# Antibody recognition of an exposed strand on Mlab_0931

An exposed β-strand offers backbone hydrogen bonds, but a partner that reaches them must also accommodate the surrounding side chains. On the UPF0212 protein Mlab_0931 from Methanocorpusculum labreanum, those surroundings mixed acidic, basic and nonpolar groups. All structures here were predicted, and every verdict on binding came from computed assessments of their interfaces rather than from measurement.

Target sequence: MSDYRVTLEAGWTVKDVESVQDAIGIAVSEAGKRLHPSAKFVDVDVMNMPCPYCGKEINTALVIARTGLVGLLLSMKVFKAENPEHAVHIAKSVIGRALRDVSLSTYSVELIEGDEIAE

Starting antibody Fv: VH: QVQLQQSGPRLVRPSQTLSLTCAISGDSVSSSLTLWSWIRQSPSRGLEWLGRTYYDDRWKNDYAVSVKSRITVNPDTSRNQFTLQLNSVTPEDTALYYCARSTHLDLKFYFDYWGQGTLVTVSS VL: QSALTQPASVSGSPGQSITISCTGTSSDVSNLKYVSWYQQHPDKAPKVLLYDVSKRPSGVSSRFSGSKSGNTASLTISGLQAEDQADYHCSSLANRHTWVFGGGTKLTVL

Folding the sequences together gives this model.
Amino acid sequence: MSDYRVTLEAGWTVKDVESVQDAIGIAVSEAGKRLHPSAKFVDVDVMNMPCPYCGKEINTALVIARTGLVGLLLSMKVFKAENPEHAVHIAKSVIGRALRDVSLSTYSVELIEGDEIAE
Amino acid sequence: QVQLQQSGPRLVRPSQTLSLTCAISGDSVSSSLTLWSWIRQSPSRGLEWLGRTYYDDRWKNDYAVSVKSRITVNPDTSRNQFTLQLNSVTPEDTALYYCARSTHLDLKFYFDYWGQGTLVTVSS
Amino acid sequence: QSALTQPASVSGSPGQSITISCTGTSSDVSNLKYVSWYQQHPDKAPKVLLYDVSKRPSGVSSRFSGSKSGNTASLTISGLQAEDQADYHCSSLANRHTWVFGGGTKLTVL
Repeated sequence: MSDYRVTLEAGWTVKDVESVQDAIGIAVSEAGKRLHPSAKFVDVDVMNMPCPYCGKEINTALVIARTGLVGLLLSMKVFKAENPEHAVHIAKSVIGRALRDVSLSTYSVELIEGDEIAE
Repeated sequence: QVQLQQSGPRLVRPSQTLSLTCAISGDSVSSSLTLWSWIRQSPSRGLEWLGRTYYDDRWKNDYAVSVKSRITVNPDTSRNQFTLQLNSVTPEDTALYYCARSTHLDLKFYFDYWGQGTLVTVSS
Repeated sequence: QSALTQPASVSGSPGQSITISCTGTSSDVSNLKYVSWYQQHPDKAPKVLLYDVSKRPSGVSSRFSGSKSGNTASLTISGLQAEDQADYHCSSLANRHTWVFGGGTKLTVL
């Protein structure tokens, strides 16, 4: 068994916003509030992506008709998992319970260094 | 050991659909944490990633913006393979096409296994 | 208009060390994320040499090393051998879902 850091991607919808910056702030705050009671150990960050026109890194966020769409990265440690697939399952279960209406996709799974012996 | 074996026609006429198949041995197309890509290579553009399919609770796809309107990558779990379809081809789609595997593990964001390559010519 | 710029060619003599650069332009790869390097011999598929800038997959010779400074990643081949004559490609994650490749560098062993 090993410890892993699992990072998931999530799409977040924010209503009644007029700017990308406001949409981002609201999305991070809402995700943090929904995670806080049972999953406060989950780190919330905004995804970045290349601009399709200039290639510069931009936040994965847009506003259309006062509705914001924001890409988030949700990261947590999973202890004593049997394998990386099990770690992803646990992370999706924990985060998915707190964020029931949010679609989650796997971004990465990383072995936490220094624990090569099962616990 | 993982092996990727490609098949498909080598000559396609303009405006038709390019179709290629990548058969997988030593792994499953539905393996979790693995991703199955198509990459092409031409003298003028070098290596160019086109798109992928993978299973993460459901089947998902990502496509390069340059081909997104014309490309489909599909799994076939019964034959343990995945396919490329590229619609409305032009001579600019002439290239050596590869299938390749990647993973979500340990920031190993690279293609560890490649097919043998299929040179596809788009010509009248 | 590759987002990653490599020299078109480099050369060296057996036993020397050579370095191949891979530079992100002012576009989205200027901070180079998850850089990987591939070796490609004629009529062969590319083979990964390095990932995450400097990490070697199992079975890759320690003669291949990598580094990054600012928006430039480098592949160094020490103890150059005739079989190192090949094309070399760098790659970086353009966003979470796509890859970009450099234009490639032809290495000639003199």

Residues were numbered sequentially along each chain. Initially, heavy-chain His104 and Asp106 in CDR-H3 paired with the backbone of target Val109, while heavy-chain Asp56 and Asp57 formed salt bridges with target Lys92 on a helix. Light-chain Lys33 and Arg96 paired with target Glu57 and Glu9, respectively. Each mutant was made from, and compared with, the best design so far.

## Light-chain D28R and K33H

Light-chain D28R with K33H left predicted affinity about unchanged and was not kept. In CDR-L1, Asp28 had rested against target Gly55, whereas arginine only grazed that region. His33 replaced the salt bridge to target Glu57 with a hydrogen bond, perhaps preserving enough of that interaction.

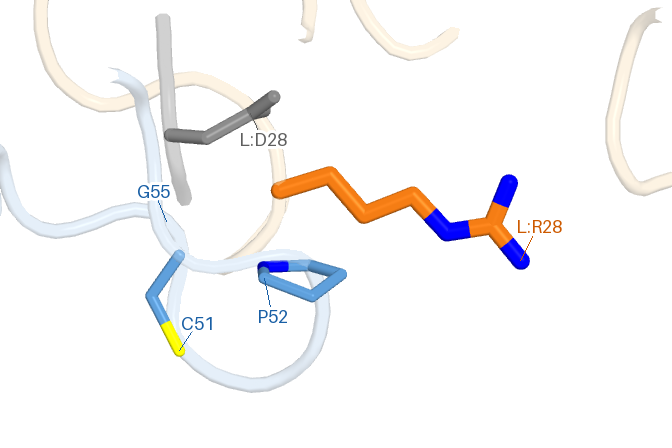
Light-chain D28R near target Cys51, Pro52 and Gly55 (blue), with the old side chain gray, the new one orange and the old binder overlaid on the new pose. Only one of the repeated predictions is pictured each time, with dashes for its possible hydrogen bonds; only those that persist from model to model count as bonds in the text.

## Heavy-chain L33F and L107P

The mutant carrying heavy-chain L33F and L107P ranked far worse, with no reliably placed complex. Leu33 in CDR-H1 had lain against target Pro84, Glu85 and Val109, and Leu107 against target Glu110. Phenylalanine may have crowded its site, or proline may have distorted CDR-H3.

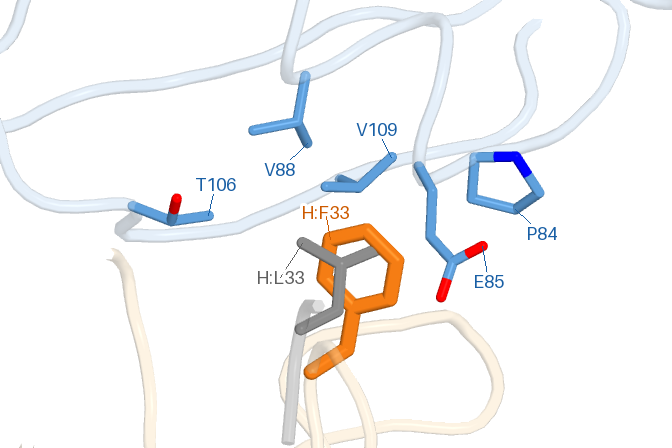
Heavy-chain L33F with target Pro84, Glu85, Val88, Thr106 and Val109.

## Heavy-chain D56Q and K60L

Predicted binding was far weaker with heavy-chain D56Q and K60L. In CDR-H2, Asp56 had joined its salt bridge with hydrogen bonds to target Thr106, and Lys60 had bonded to target Ser105. The new pose was uncertain, but losing a complementary charge and a donor was a plausible cause.

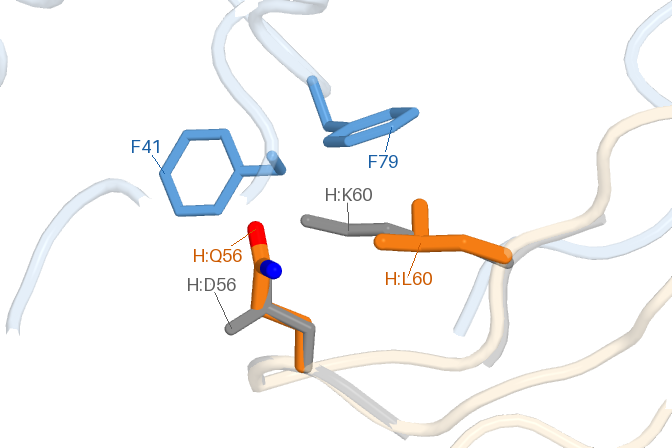
Heavy-chain D56Q and K60L near target Phe41 and Phe79, with the old binder overlaid on the new pose.

## Heavy-chain D106V and light-chain N95K

Heavy-chain D106V with light-chain N95K was expected to reduce affinity greatly, and gave no dependable pose. Valine's side chain could not reproduce the hydrogen bond from Asp106 to the backbone of target Leu111. Lysine added length and charge where Asn95, in CDR-L3, had met target Pro50. Either could have been responsible.

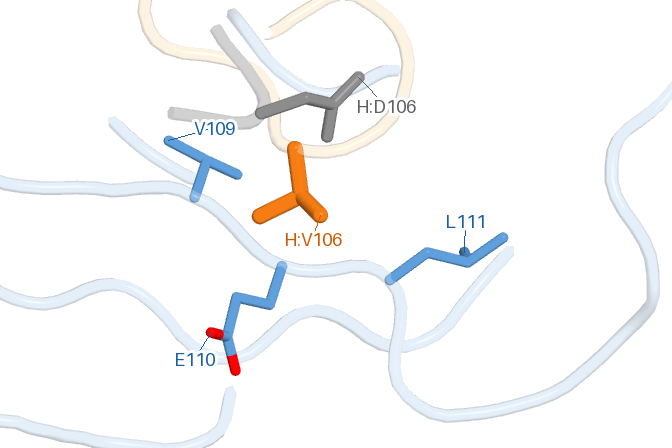
Heavy-chain D106V beside target Val109, Glu110 and Leu111.

## Heavy-chain D106N and light-chain A94L

With heavy-chain D106N and light-chain A94L, predicted affinity was far higher, and this mutant became the best design so far. Asn106 retained the bonds to the backbone of target Val109 and Leu111, possibly with less repulsion from nearby acids. Ala94 had skimmed target Pro50, while Leu94 made no lasting contact. The pose also shifted, bringing heavy-chain Val65 against target Lys56 and light-chain Asn95 against target Glu57. Neither substitution could be credited alone.

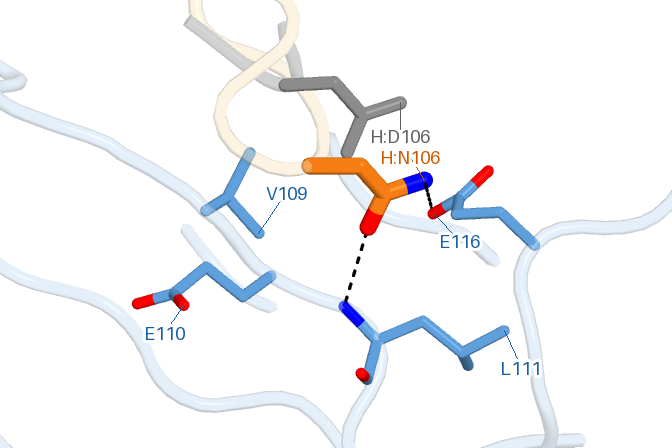
Heavy-chain D106N with target Val109, Glu110, Leu111 and Glu116.

## Heavy-chain T34S and S102T

Heavy-chain T34S and S102T together ranked better and were carried forward. Neither position contacted the target steadily, before or after. Elsewhere, target Tyr107 gained packing from heavy-chain Phe109 and a hydrogen bond from light-chain Tyr34, while the heavy-chain Val65 contact disappeared. Removing one methyl group and adding another may have adjusted the loops.

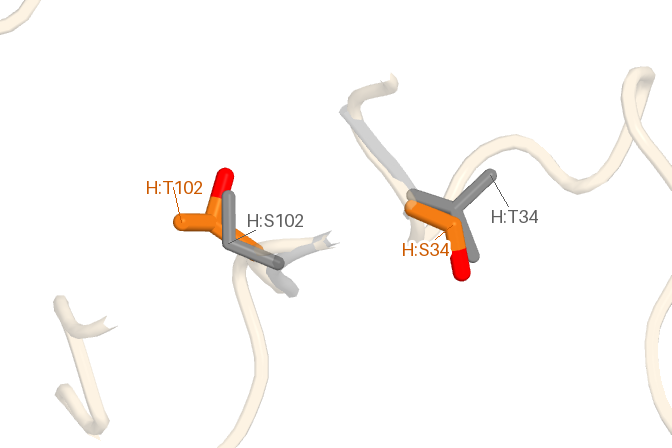
Heavy-chain T34S and S102T, with no target residue close enough to draw.

## Heavy-chain D57Y and N106F

The heavy-chain D57Y and N106F mutant was predicted to bind far worse. Its placement was unresolved, but tyrosine removed a charge that had paired with target Lys92, and phenylalanine removed the amide that had bonded to target Leu111. Aromatic bulk apparently could not replace this polar chemistry.

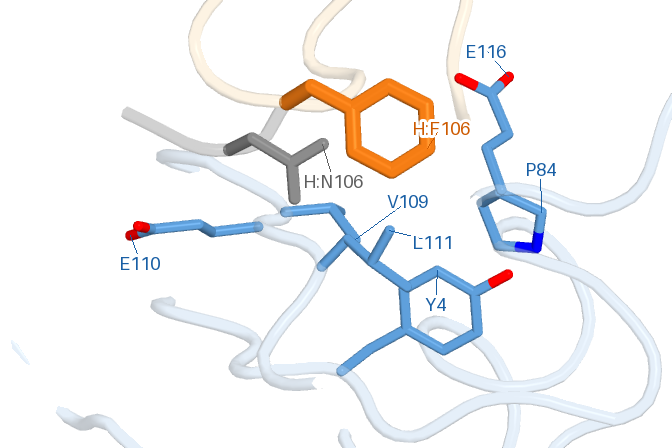
Heavy-chain N106F among target Tyr4, Pro84, Val109, Glu110, Leu111 and Glu116.

## Heavy-chain S32K and H104S

Predicted affinity was far lower after heavy-chain S32K and H104S, and no convincing arrangement emerged. Ser32 had only brushed target Glu85, whereas His104 had leaned on target Thr106 and paired with the Val109 backbone. Serine can make the same backbone bond, so loss of the ring or intrusion of the lysine may have mattered.

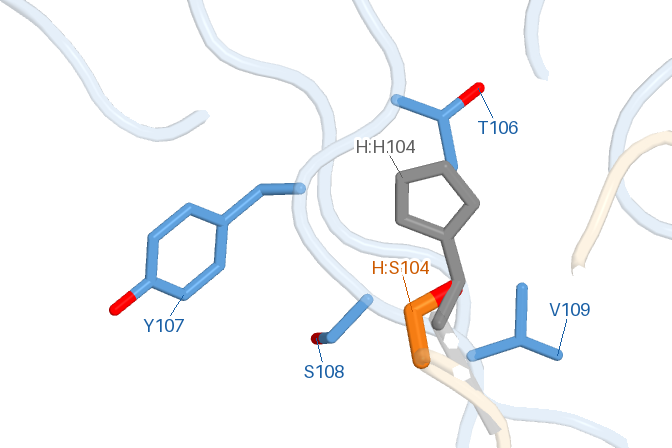
Heavy-chain H104S alongside target Thr106, Tyr107, Ser108 and Val109.

## Heavy-chain N106H and light-chain N95S

Combining heavy-chain N106H with light-chain N95S made predicted binding far weaker. His106 kept the hydrogen bonds and added packing against target Leu111. Light-chain residue 95 left target Met49 and Pro50 for a bond to the Asn48 backbone. The cost may have arisen elsewhere: light-chain Arg96 lost its salt bridge to target Glu9, and heavy-chain Asp57 its packing against target Lys92.

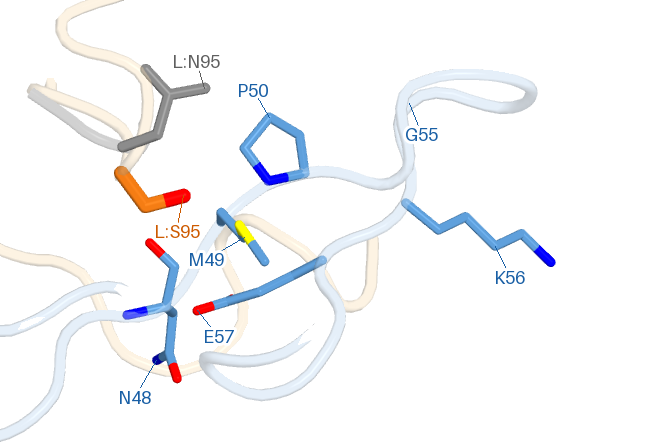
Light-chain N95S with target Asn48, Met49, Pro50, Gly55, Lys56 and Glu57.

## Heavy-chain L105M and light-chain K33R

Heavy-chain L105M with light-chain K33R was expected to enhance affinity slightly, and both were retained. Methionine covered target Pro84 and Val109, as leucine had. Lys33 by then scarcely reached target Asn48, whereas arginine lay against it and formed a salt bridge with target Glu57. Its longer reach may have contributed.

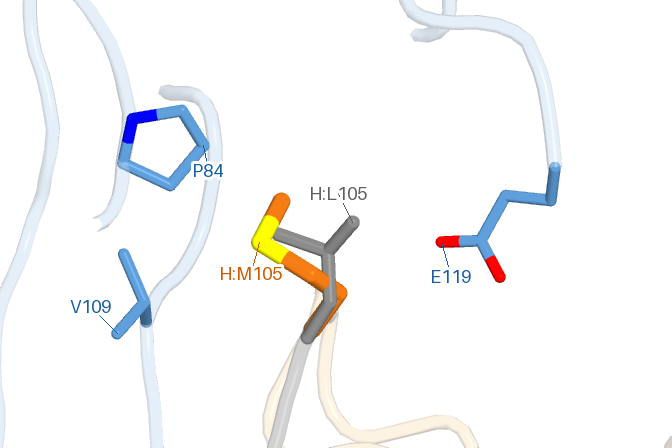
Heavy-chain L105M near target Pro84, Val109 and Glu119.

## Heavy-chain N106D and light-chain R33K

The reversions heavy-chain N106D and light-chain R33K ranked worse. Asp106 preserved the bonds to the strand but returned a negative charge to acidic surroundings, and Lys33 lost the salt bridge to target Glu57. Both were plausible costs. The pose moved too, with light-chain Asn31 replacing Asn95 against target Pro50.

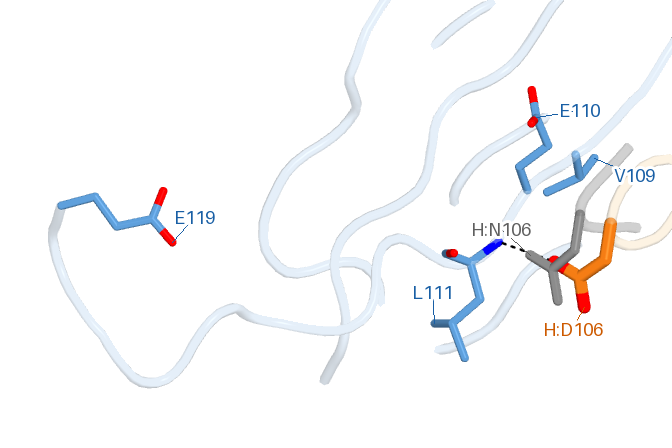
Heavy-chain N106D beside target Val109, Glu110, Leu111 and Glu119.

## Heavy-chain M105L and light-chain S30G

Predicted affinity was lower with heavy-chain M105L and light-chain S30G. Leu105 still met target Pro84 but no longer Val109. Ser30 had lacked a steady partner, and glycine only grazed target Glu57. Reduced nonpolar contact or a looser CDR-L1 could have explained the decline.

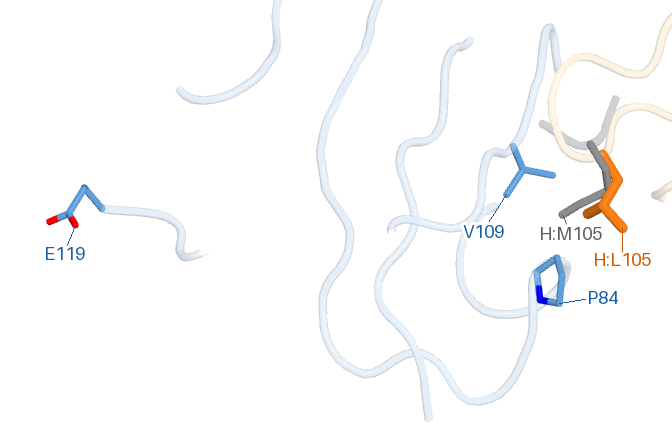
Heavy-chain M105L near target Pro84, Val109 and Glu119.

## Heavy-chain N106Q and K108D

Heavy-chain N106Q with K108D was predicted to bind far worse and yielded no trustworthy pose. Glutamine lengthened the side chain that had bonded to target Leu111. Lys108 had made no persistent contact, but reversing its charge may have disturbed CDR-H3 or repelled the acidic target.

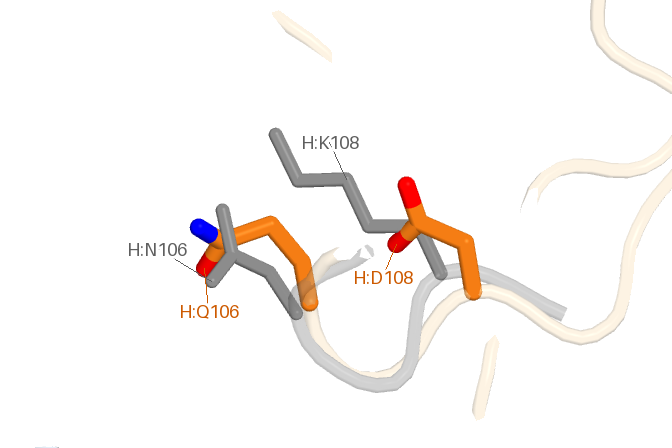
Heavy-chain N106Q and K108D, with the old binder overlaid on the new pose and no target residue close enough to draw.

## Heavy-chain N106Q and light-chain N95S

Paired with light-chain N95S, heavy-chain N106Q ranked about level with the best design so far, which stayed in place. Gln106 kept the strand bonds and added one to target Asp115. Ser95 exchanged packing against target Pro50 and Glu57 for a hydrogen bond to Glu57. This tolerance suggested that heavy-chain K108D and N106H had been the liabilities in their respective mutants.

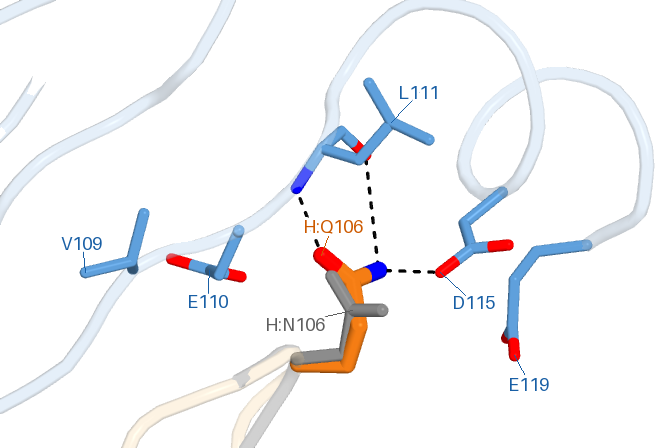
Heavy-chain N106Q with target Val109, Glu110, Leu111, Asp115 and Glu119.

## Light-chain R33K and Y34D

Light-chain R33K and Y34D made little difference to predicted binding and were not adopted. Residue 33 lost its salt bridge to target Glu57, and residue 34 its hydrogen bond to target Tyr107. New hydrogen bonds to those same partners, from light-chain Asn95 and Arg96 respectively, may have compensated.

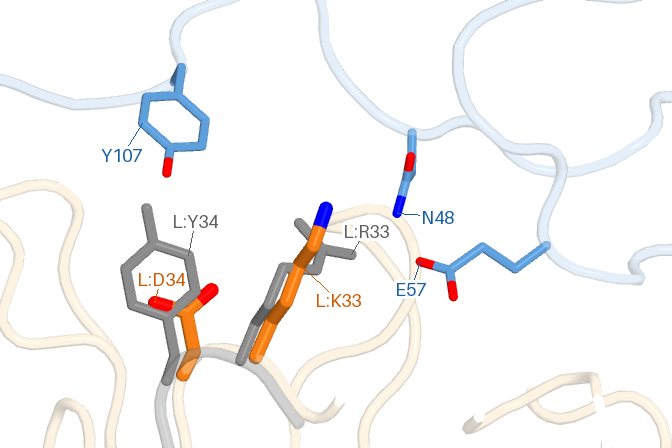
Light-chain R33K and Y34D with target Asn48, Glu57 and Tyr107.

## Heavy-chain L107H and light-chain N95L

The mutant with heavy-chain L107H and light-chain N95L ranked far worse. His107 stayed against target Glu110 and added a hydrogen bond to it. Leu95 kept contact with target Glu57 but traded Pro50 for Asn48. CDR-H3 also gained contacts with target Glu116 and Glu119, so the contacts did not readily explain the loss.

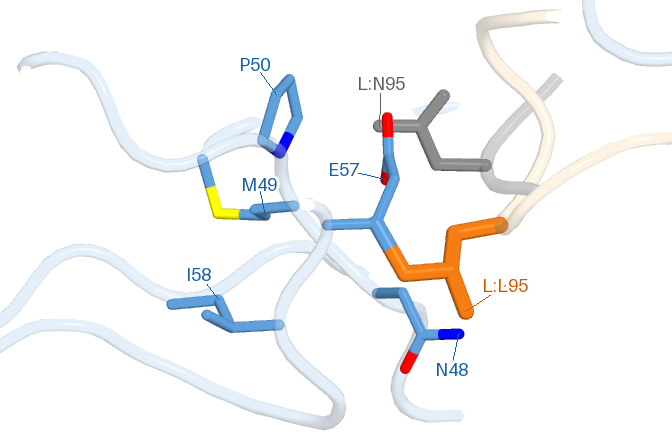
Light-chain N95L among target Asn48, Met49, Pro50, Glu57 and Ile58.

## Heavy-chain D57R and light-chain R96M

Heavy-chain D57R with light-chain R96M was expected to reduce affinity sharply. Arg57 set a positive charge beside target Lys92, where a salt bridge had been. Met96 still lay against target Tyr107 but lost the hydrogen bond to its backbone. Repulsion and the missing donor may both have contributed.

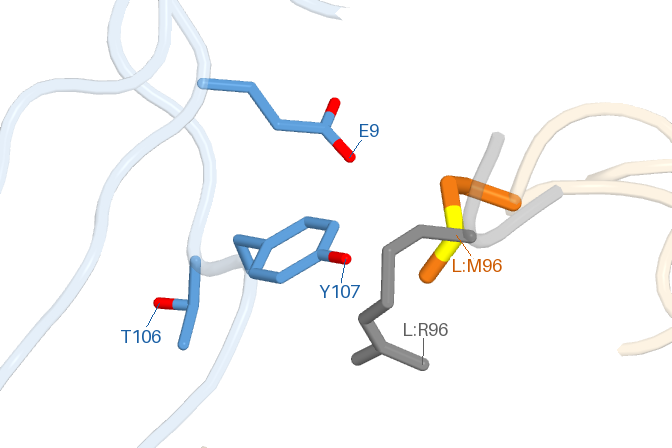
Light-chain R96M with target Glu9, Thr106 and Tyr107.

## The final design and the site's preferences

The best design overall carried heavy-chain T34S, S102T, L105M and D106N with light-chain K33R and A94L. Its interface was confidently modelled, and its predicted binding was far stronger than at the start.

Final sequence: VH: QVQLQQSGPRLVRPSQTLSLTCAISGDSVSSSLSLWSWIRQSPSRGLEWLGRTYYDDRWKNDYAVSVKSRITVNPDTSRNQFTLQLNSVTPEDTALYYCARTTHMNLKFYFDYWGQGTLVTVSS VL: QSALTQPASVSGSPGQSITISCTGTSSDVSNLRYVSWYQQHPDKAPKVLLYDVSKRPSGVSSRFSGSKSGNTASLTISGLQAEDQADYHCSSLLNRHTWVFGGGTKLTVL

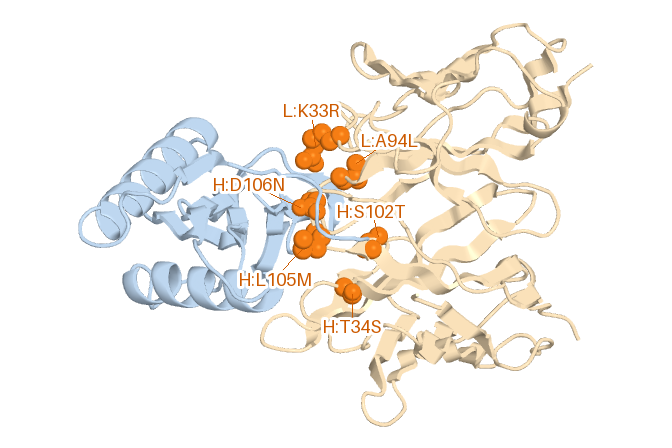
The final complex, with the target pale blue, the binder pale orange and side chains differing from the start as orange spheres.

The predictions favored a CDR-H3 paired with the target strand at Val109 and Leu111. On the heavy chain, that meant histidine at 104, flexible nonpolar methionine at 105, a neutral amide at 106 (asparagine, with glutamine tolerated) and leucine at 107. They also favored heavy-chain Leu33 against target Pro84, acids at heavy-chain 56 and 57 facing target Lys92, and a donor at heavy-chain 60. On the light chain, they favored a small polar residue at 95 and arginine at 96, while 28, 33 and 34 were more forgiving.

Changes to avoid included stripping the CDR-H2 acids, placing acidic, nonpolar or aromatic side chains at heavy-chain 106, and introducing proline at 107 or an acid at 108 in that loop. Because substitutions came in pairs, these preferences remained inferences. Overall, the predictions favored backbone pairing with compatible charges around it more consistently than they favored additional contacts.